The target is the KH-like domain of the GTPase Der from Allorhizobium ampelinum: KRISTAKLNRWLDSVQTQHPPPAVSGRRLKLKYMTQVKARPPAFMISCTRPDSVPESYIRYLTNGLRADFNMPGVPIRIHLKASE

The starting binder is a nanobody (VHH): QVQLVESGGGVVQPGRSLRLSCAASGSSFRIISQGWYRQAPGKQRELVASIFVGNKFENYADSVKGRFTISRDNSKNTMYLQMNSLKPEDTAVYYCYAFFSSDYPQYFDDVKPYWGQGTQVTVSS

Structure prediction before any mutation:
Amino acid sequence: KRISTAKLNRWLDSVQTQHPPPAVSGRRLKLKYMTQVKARPPAFMISCTRPDSVPESYIRYLTNGLRADFNMPGVPIRIHLKASE
Amino acid sequence: QVQLVESGGGVVQPGRSLRLSCAASGSSFRIISQGWYRQAPGKQRELVASIFVGNKFENYADSVKGRFTISRDNSKNTMYLQMNSLKPEDTAVYYCYAFFSSDYPQYFDDVKPYWGQGTQVTVSS
Repeated sequence: KRISTAKLNRWLDSVQTQHPPPAVSGRRLKLKYMTQVKARPPAFMISCTRPDSVPESYIRYLTNGLRADFNMPGVPIRIHLKASE
Repeated sequence: QVQLVESGGGVVQPGRSLRLSCAASGSSFRIISQGWYRQAPGKQRELVASIFVGNKFENYADSVKGRFTISRDNSKNTMYLQMNSLKPEDTAVYYCYAFFSSDYPQYFDDVKPYWGQGTQVTVSS
């Protein structure tokens, strides 16, 4: 039901390596850290360099990956972005 | 245009092993992540294992941890599931899935899994 922080961060590193977020205004976006903050419904917090610049389409990509890779088909998932530091 | 073909299923006695293969073929594509689901009669489809291409992130269902191993041969574009110490509870149709990247960067929204047709695994004494 709850995914460990260690698994989430290995997953997050993998998704960014294979399918990095697009650069916005010539600057790269970096998703730095992830944790699960709720189990029902699943909600995740991601620390990143510029949360307001992460495209909605990239959030949908992350959501689709979480559903497939962690067995949450058809589950509403929330991803909250937070500025790092 | 992209096809996933499972093979290696069969009927085995408890305690034995099987190795499933999932070969990906079709037009230009780059696999992002892959995995296996299974569905027993009357049950919901459930994740067995998943793997990301390139950095060997692997995730397993608790029920198969220590018994099953997911792997990939990037040169053959083929994913494997080594299933050891099989139990009757492992009886199911096993489906592979894959996420593919096609034309970056315009299609983040369109990344969704493709599924194979499934291969039957039956473990009975």

The site is mostly helical. One stretch of the target runs from Lys7 through Trp11 and Gln18 into a loop at His19, and another from Ser57 through Tyr61 and Asp69 to Asn71. The binder meets them with all three CDRs and framework residues Tyr37 and Leu47. Numbering is sequential along each chain, not an antibody scheme. Nothing here is measured: all structures and binding effects are computational predictions.

Each trial applies one or two swaps to the incumbent, the best design so far.

## Trial 1: N59G/F108P

N59G/F108P is computed to be strongly unfavorable, so the starting design stays. Binder Asn59 hydrogen-bonds to target Lys7 and the Asp69 backbone and touches Phe70, while binder Phe108 lies against target His19, Pro22, Ser57 and Tyr58. The variant gives up both side chains and cannot be placed reliably, so neither swap can be singled out.

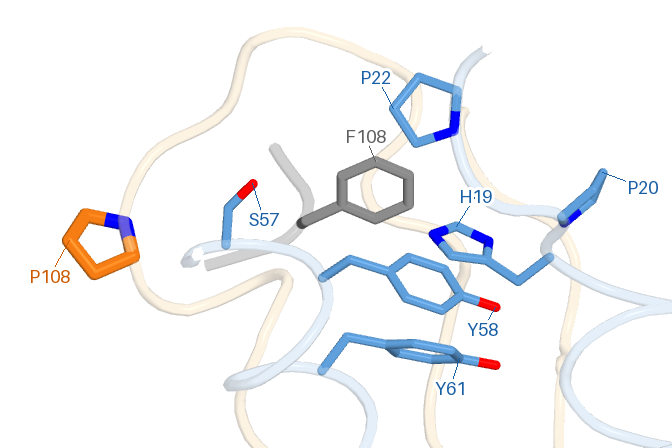
F108P overlaid on the earlier pose near target His19, Pro22, Ser57 and Tyr58, with the old side chain gray, the new one orange and target residues blue. Throughout, dashed lines are the polar contacts of just the one model drawn; some don't hold up in repeat predictions, and the text doesn't count them.

## Trial 2: R30L/F108P

For R30L/F108P the predicted effect is large and positive, and this becomes the incumbent. Binder position 30 trades a hydrogen bond to the target's Gln18 backbone for a light touch on that residue, and binder Pro108 only grazes target Ser57.

Those thinner contacts do not explain the gain. Elsewhere, binder Val53, Asn55 and Asn59 pick up contacts with target Gln18, Asp13 and Lys7, respectively, while the framework loses some, so the nanobody may settle toward CDR2. Since Pro108 is acceptable here, N59G becomes the likelier culprit in trial 1.

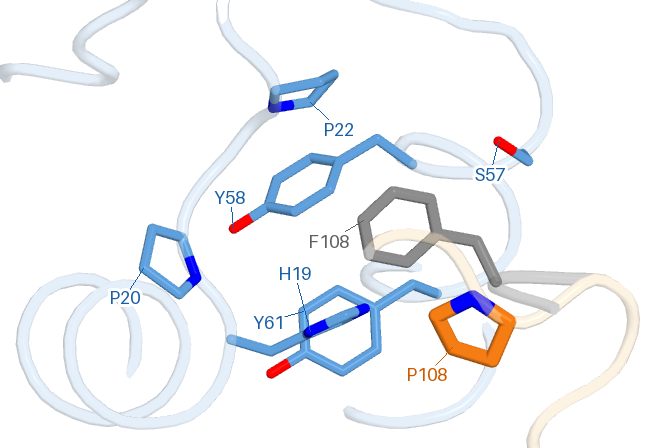
F108P beside target His19, Pro22, Ser57 and Tyr58.

## Trial 3: S33D/G54R

S33D/G54R is heavily disfavored by the calculation and is dropped. In the incumbent, binder Ser33 hydrogen-bonds to target Asp69, and the backbone of binder Gly54 to target Ser14. The variant has no dependable model. Asp33 plausibly repels the target's carboxylate, and arginine may be too large for the glycine's place, but either could be responsible.

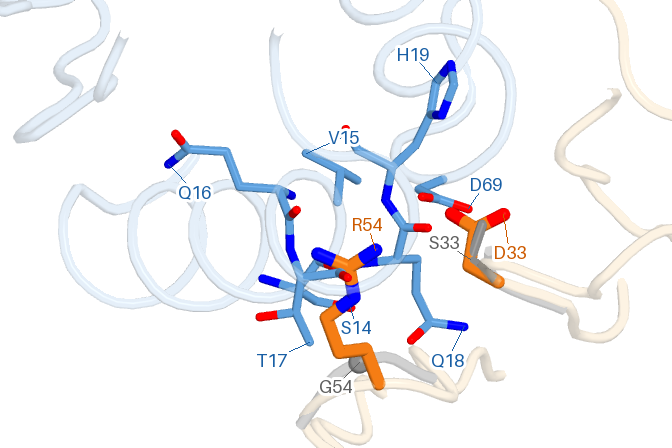
S33D and G54R overlaid on the earlier pose near target Ser14, Gln18 and Asp69.

## Trial 4: N55V/V111N

N55V/V111N has a strongly negative predicted effect, leaving the incumbent in place. Binder Asn55 hydrogen-bonds to target Asp13 and the Arg10 backbone, which a valine side chain cannot do. Binder Val111 bonds to target Asn64 through its backbone, which asparagine could in principle preserve. That casts suspicion on N55V, though no trustworthy bound structure emerges to check it.

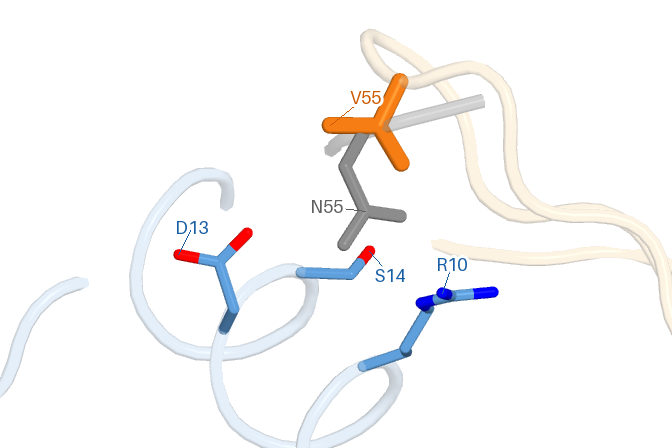
N55V superimposed on the earlier pose beside target Arg10, Asp13 and Ser14.

## Trial 5: G54A/N55T

The calculation strongly disfavors G54A/N55T, and the pair is discarded. Binder Ala54 keeps the backbone bond to target Ser14 and adds contact with Ser14, Thr17 and Gln18. Binder Thr55 rests against target Asp13 and Ser14 but loses the asparagine's hydrogen bonds. The visible loss is at 55, where a short, branched side chain may be unable to reach the same partners.

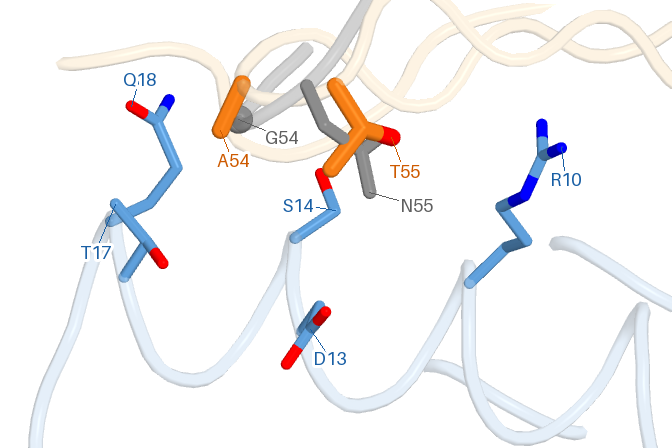
G54A and N55T with target Arg10, Asp13, Ser14, Thr17 and Gln18.

## Trial 6: G54A/S101R

G54A/S101R is computed to be favorable, and both swaps carry forward. Binder Ala54 again fits against target Ser14, Thr17 and Gln18, this time with its neighbor Asn55 intact. Binder Ser101 has no consistent partner, whereas the longer Arg101 lies along target His19 and hydrogen-bonds to it and to the Gln18 backbone. Either swap may contribute, and the result points to N55T as the trouble in trial 5.

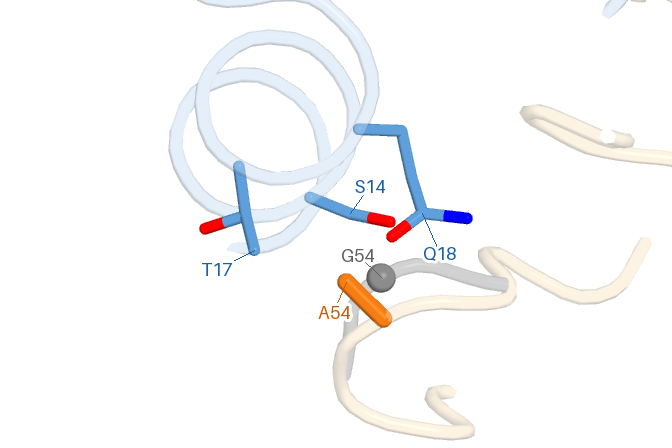
G54A next to target Ser14, Thr17 and Gln18.

## Trial 7: F57D/P108A

The predicted effect of F57D/P108A is about neutral, so the incumbent holds. Binder Phe57 leans on target Lys7 and Arg10, and Asp57 forms salt bridges with both instead. Binder Ala108, which has the backbone NH that proline lacks, gains a backbone bond to target His19. However, binder Asn55 loses its bond to target Asp13. Exposed salt bridges often only repay the cost of shedding water, which may be why nothing is gained overall.

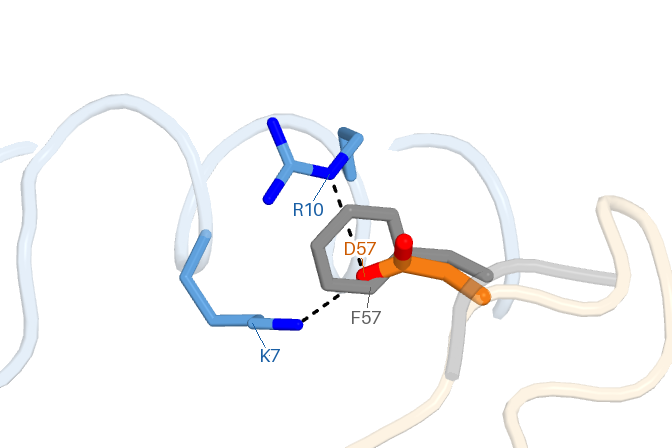
F57D with target Lys7 and Arg10.

## Trial 8: F57L/F99Y

F57L/F99Y comes out strongly unfavorable in the calculation and is not kept. Binder Leu57 retains target Arg10 but loses Lys7. Binder Tyr99 keeps the ring's contacts with target Tyr61, Asn64 and Gly65 and adds hydrogen bonds to the Tyr61 and Gly65 backbones. Some CDR2 contacts disappear, but the same ones go in neutral trial 7, so the contacts do not explain a drop this large.

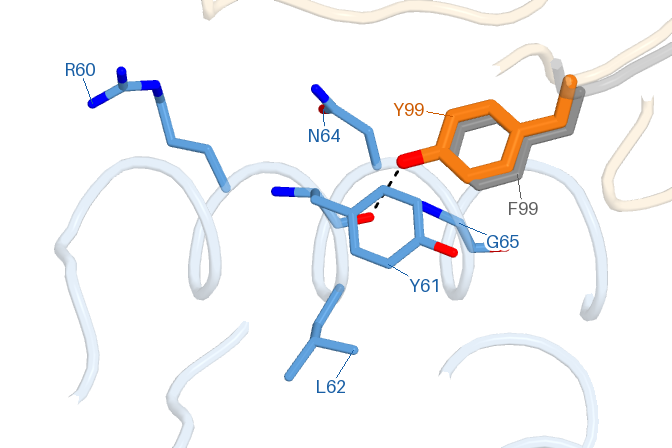
F99Y among target Tyr61, Asn64 and Gly65.

## Trial 9: N55L

N55L alone has a large negative predicted effect, and the incumbent stays. Leucine is close to asparagine in size but lacks the amide that bonds to target Asp13 and the Arg10 backbone, and the variant finds no convincing placement. This isolates binder position 55 and, alongside the valine and threonine variants, suggests that both the polarity and the shape of asparagine matter.

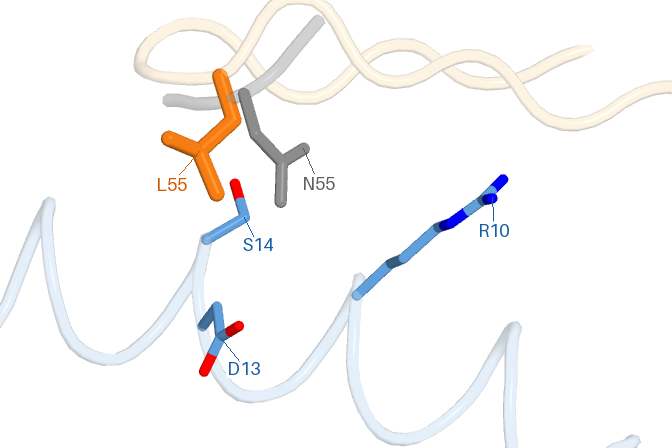
N55L overlaid on the earlier pose near target Arg10, Asp13 and Ser14.

## Trial 10: F52L/Y107G

F52L/Y107G is computed to make little difference and is not adopted. Binder Phe52 sits among target Arg10, Trp11, Asp69 and Phe70, while the smaller Leu52 touches Trp11 and Ser14. Binder Gly107 gives up the tyrosine's contact with target His19, and several CDR2 contacts fade. Leucine may preserve enough hydrophobic contact, or the two swaps may offset each other.

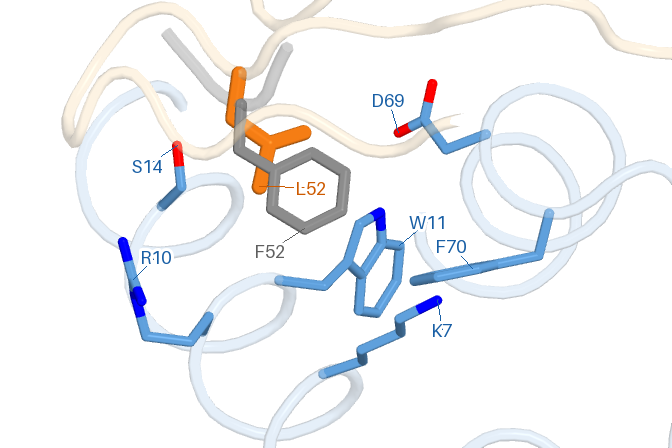
F52L with target Arg10, Trp11, Ser14, Asp69 and Phe70.

## Trial 11: F99W/D109E

The calculation neither favors nor disfavors F99W/D109E, so nothing changes. Binder Trp99 keeps target Tyr61 and Gly65 and exchanges Asn64 for Val15. Binder Asp109 only brushes target Ser57 and Arg60, and Glu109 has no lasting contact. There appears to be room for a larger ring at 99, with no evident benefit in this pairing.

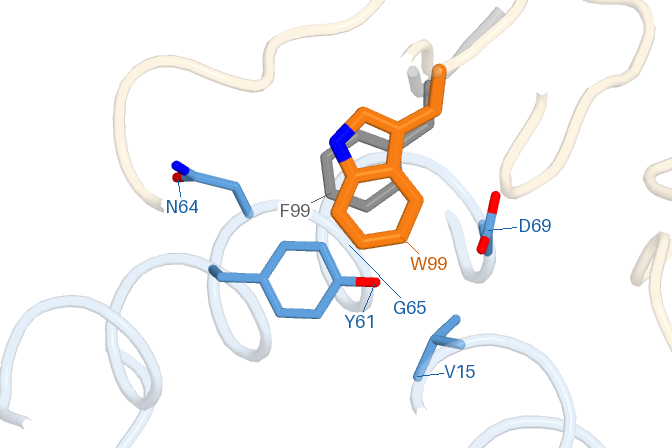
F99W near target Val15, Tyr61, Asn64 and Gly65.

## Trial 12: F52S

F52S is computed to be unfavorable, and the phenylalanine stays. Binder Ser52 hydrogen-bonds to target Ser14 but abandons the ring's contacts, including Trp11 and Phe70. Binder Val53 and Ala54 also lose their backbone bonds to target Ser14. A small polar group apparently cannot replace hydrophobic bulk that covers this patch and may help position the loop.

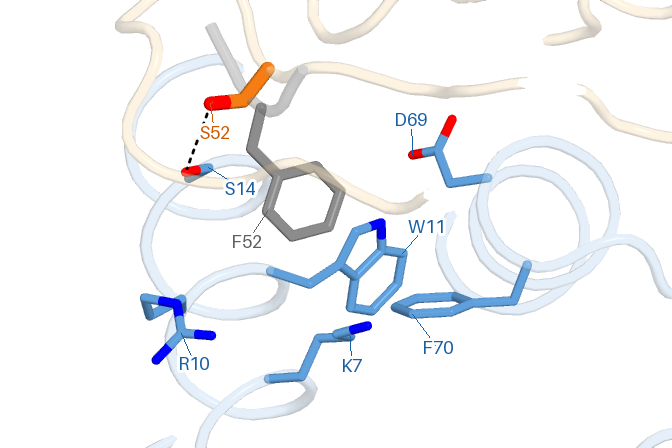
F52S beside target Trp11, Ser14 and Phe70.

## Trial 13: F52E

With F52E the predicted effect is strongly negative, and the swap is rejected. No reliable complex is obtained, so the reason must be inferred from the ring's surroundings. Glutamate would put a charge against target Trp11 and Phe70, close to the like-charged Asp69, which could explain why it fares worse than serine.

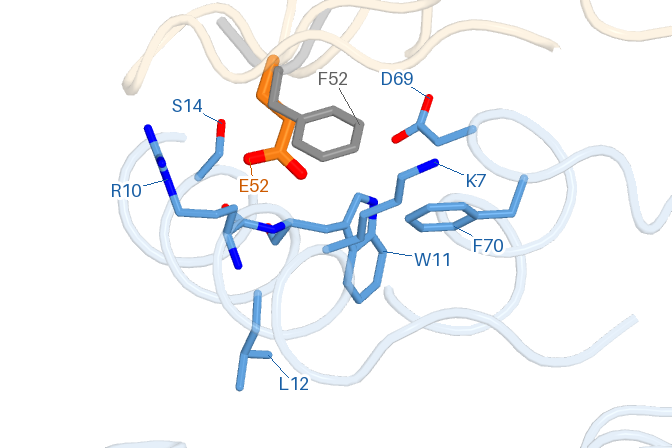
F52E superimposed on the earlier pose near target Trp11, Asp69 and Phe70.

## Trial 14: A54G/N59E

A54G/N59E is strongly disfavored by the calculation, and the incumbent stands. It removes the binder methyl that meets target Ser14, Thr17 and Gln18, along with the amide that bonds to target Lys7. Glutamate might look like a good partner for that lysine, but target Asp69 is also nearby and could repel it. The variant's placement is uncertain, and the two effects cannot be separated.

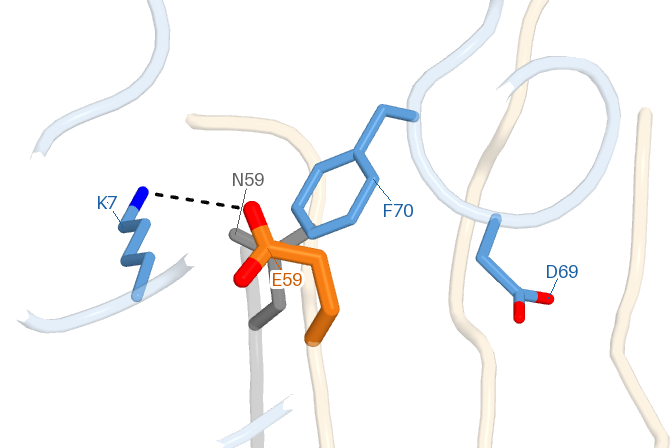
N59E with target Lys7, Asp69 and Phe70.

## Trial 15: Y107G/P113V

Y107G/P113V is favored by the calculation and becomes the incumbent. Binder Gly107 loses contact with target His19, binder Val113 touches target Ala68 more lightly than proline does, and binder Val111 loses its backbone bond to target Asn64. These losses do not account for the gain. Adding glycine and removing proline both free the backbone, so CDR3 may adopt a less strained shape.

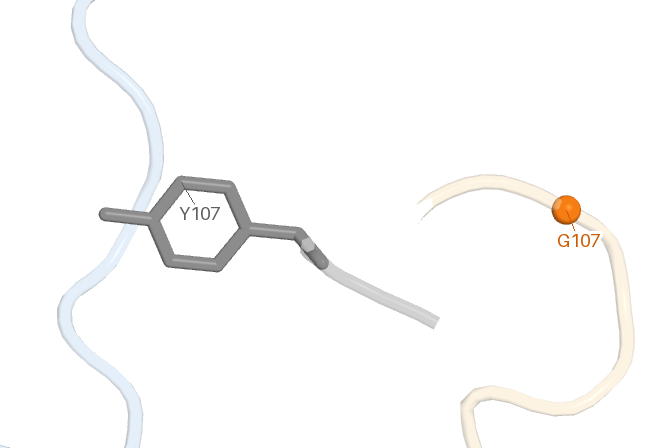
Y107G with the old binder overlaid on the new pose and no target residue near enough to draw.

## Trial 16: F100A

F100A has a positive predicted effect and is kept. Neither residue at binder position 100 makes sustained contact with the target, so the effect is probably indirect. Binder Arg101 regains a hydrogen bond to target His19, binder Val111 also reaches that histidine, and binder Pro108 settles against target Ser57. Removing the ring may let CDR3 sit closer.

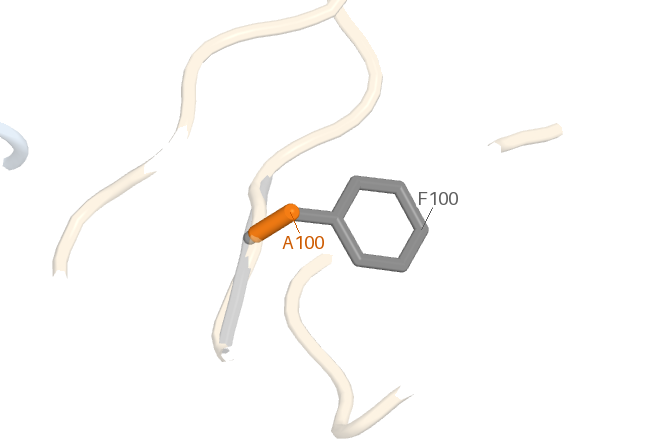
F100A, with no target residue close enough to show.

## The resulting design

The best design overall carries R30L/G54A/F100A/S101R/Y107G/F108P/P113V. It is computed to be far more favorable than the start, and its interface is modelled with confidence.

Its sequence is: QVQLVESGGGVVQPGRSLRLSCAASGSSFLIISQGWYRQAPGKQRELVASIFVANKFENYADSVKGRFTISRDNSKNTMYLQMNSLKPEDTAVYYCYAFARSDYPQGPDDVKVYWGQGTQVTVSS

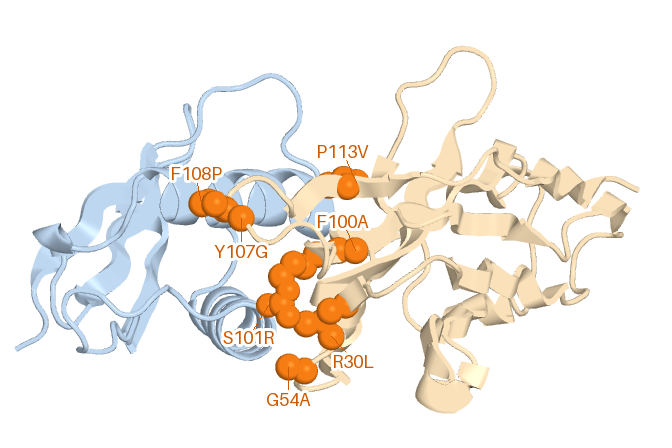
The whole final complex, with the target pale blue, the binder pale orange and side chains that differ from the start as orange spheres.

Against this target, the predictions are clearest about the binder's CDR2. They favor a sizable hydrophobic residue at 52 against target Trp11, asparagine at 55 for target Arg10 and Asp13, and, less directly, asparagine at 59 for target Lys7. Alanine suits binder position 54, while 57 appears to accept either phenylalanine or aspartate. Binder Ser33, Tyr37, Ser50 and Tyr97 supply hydrogen bonds around target Ala68 and Asp69, though none is tested alone.

In CDR3, the favored design has phenylalanine at 99 against target Tyr61, arginine at 101 reaching target Gln18 and His19, and a small residue at 100. Binder Gly107, Pro108 and Val113, like Leu30, Ala54 and Arg101, arrive in paired swaps, so their individual value is uncertain. The predictions argue against serine or glutamate at binder position 52 and against replacing Asn55. More tentatively, they disfavor acidic side chains near target Asp69 and a bulky residue at binder position 54.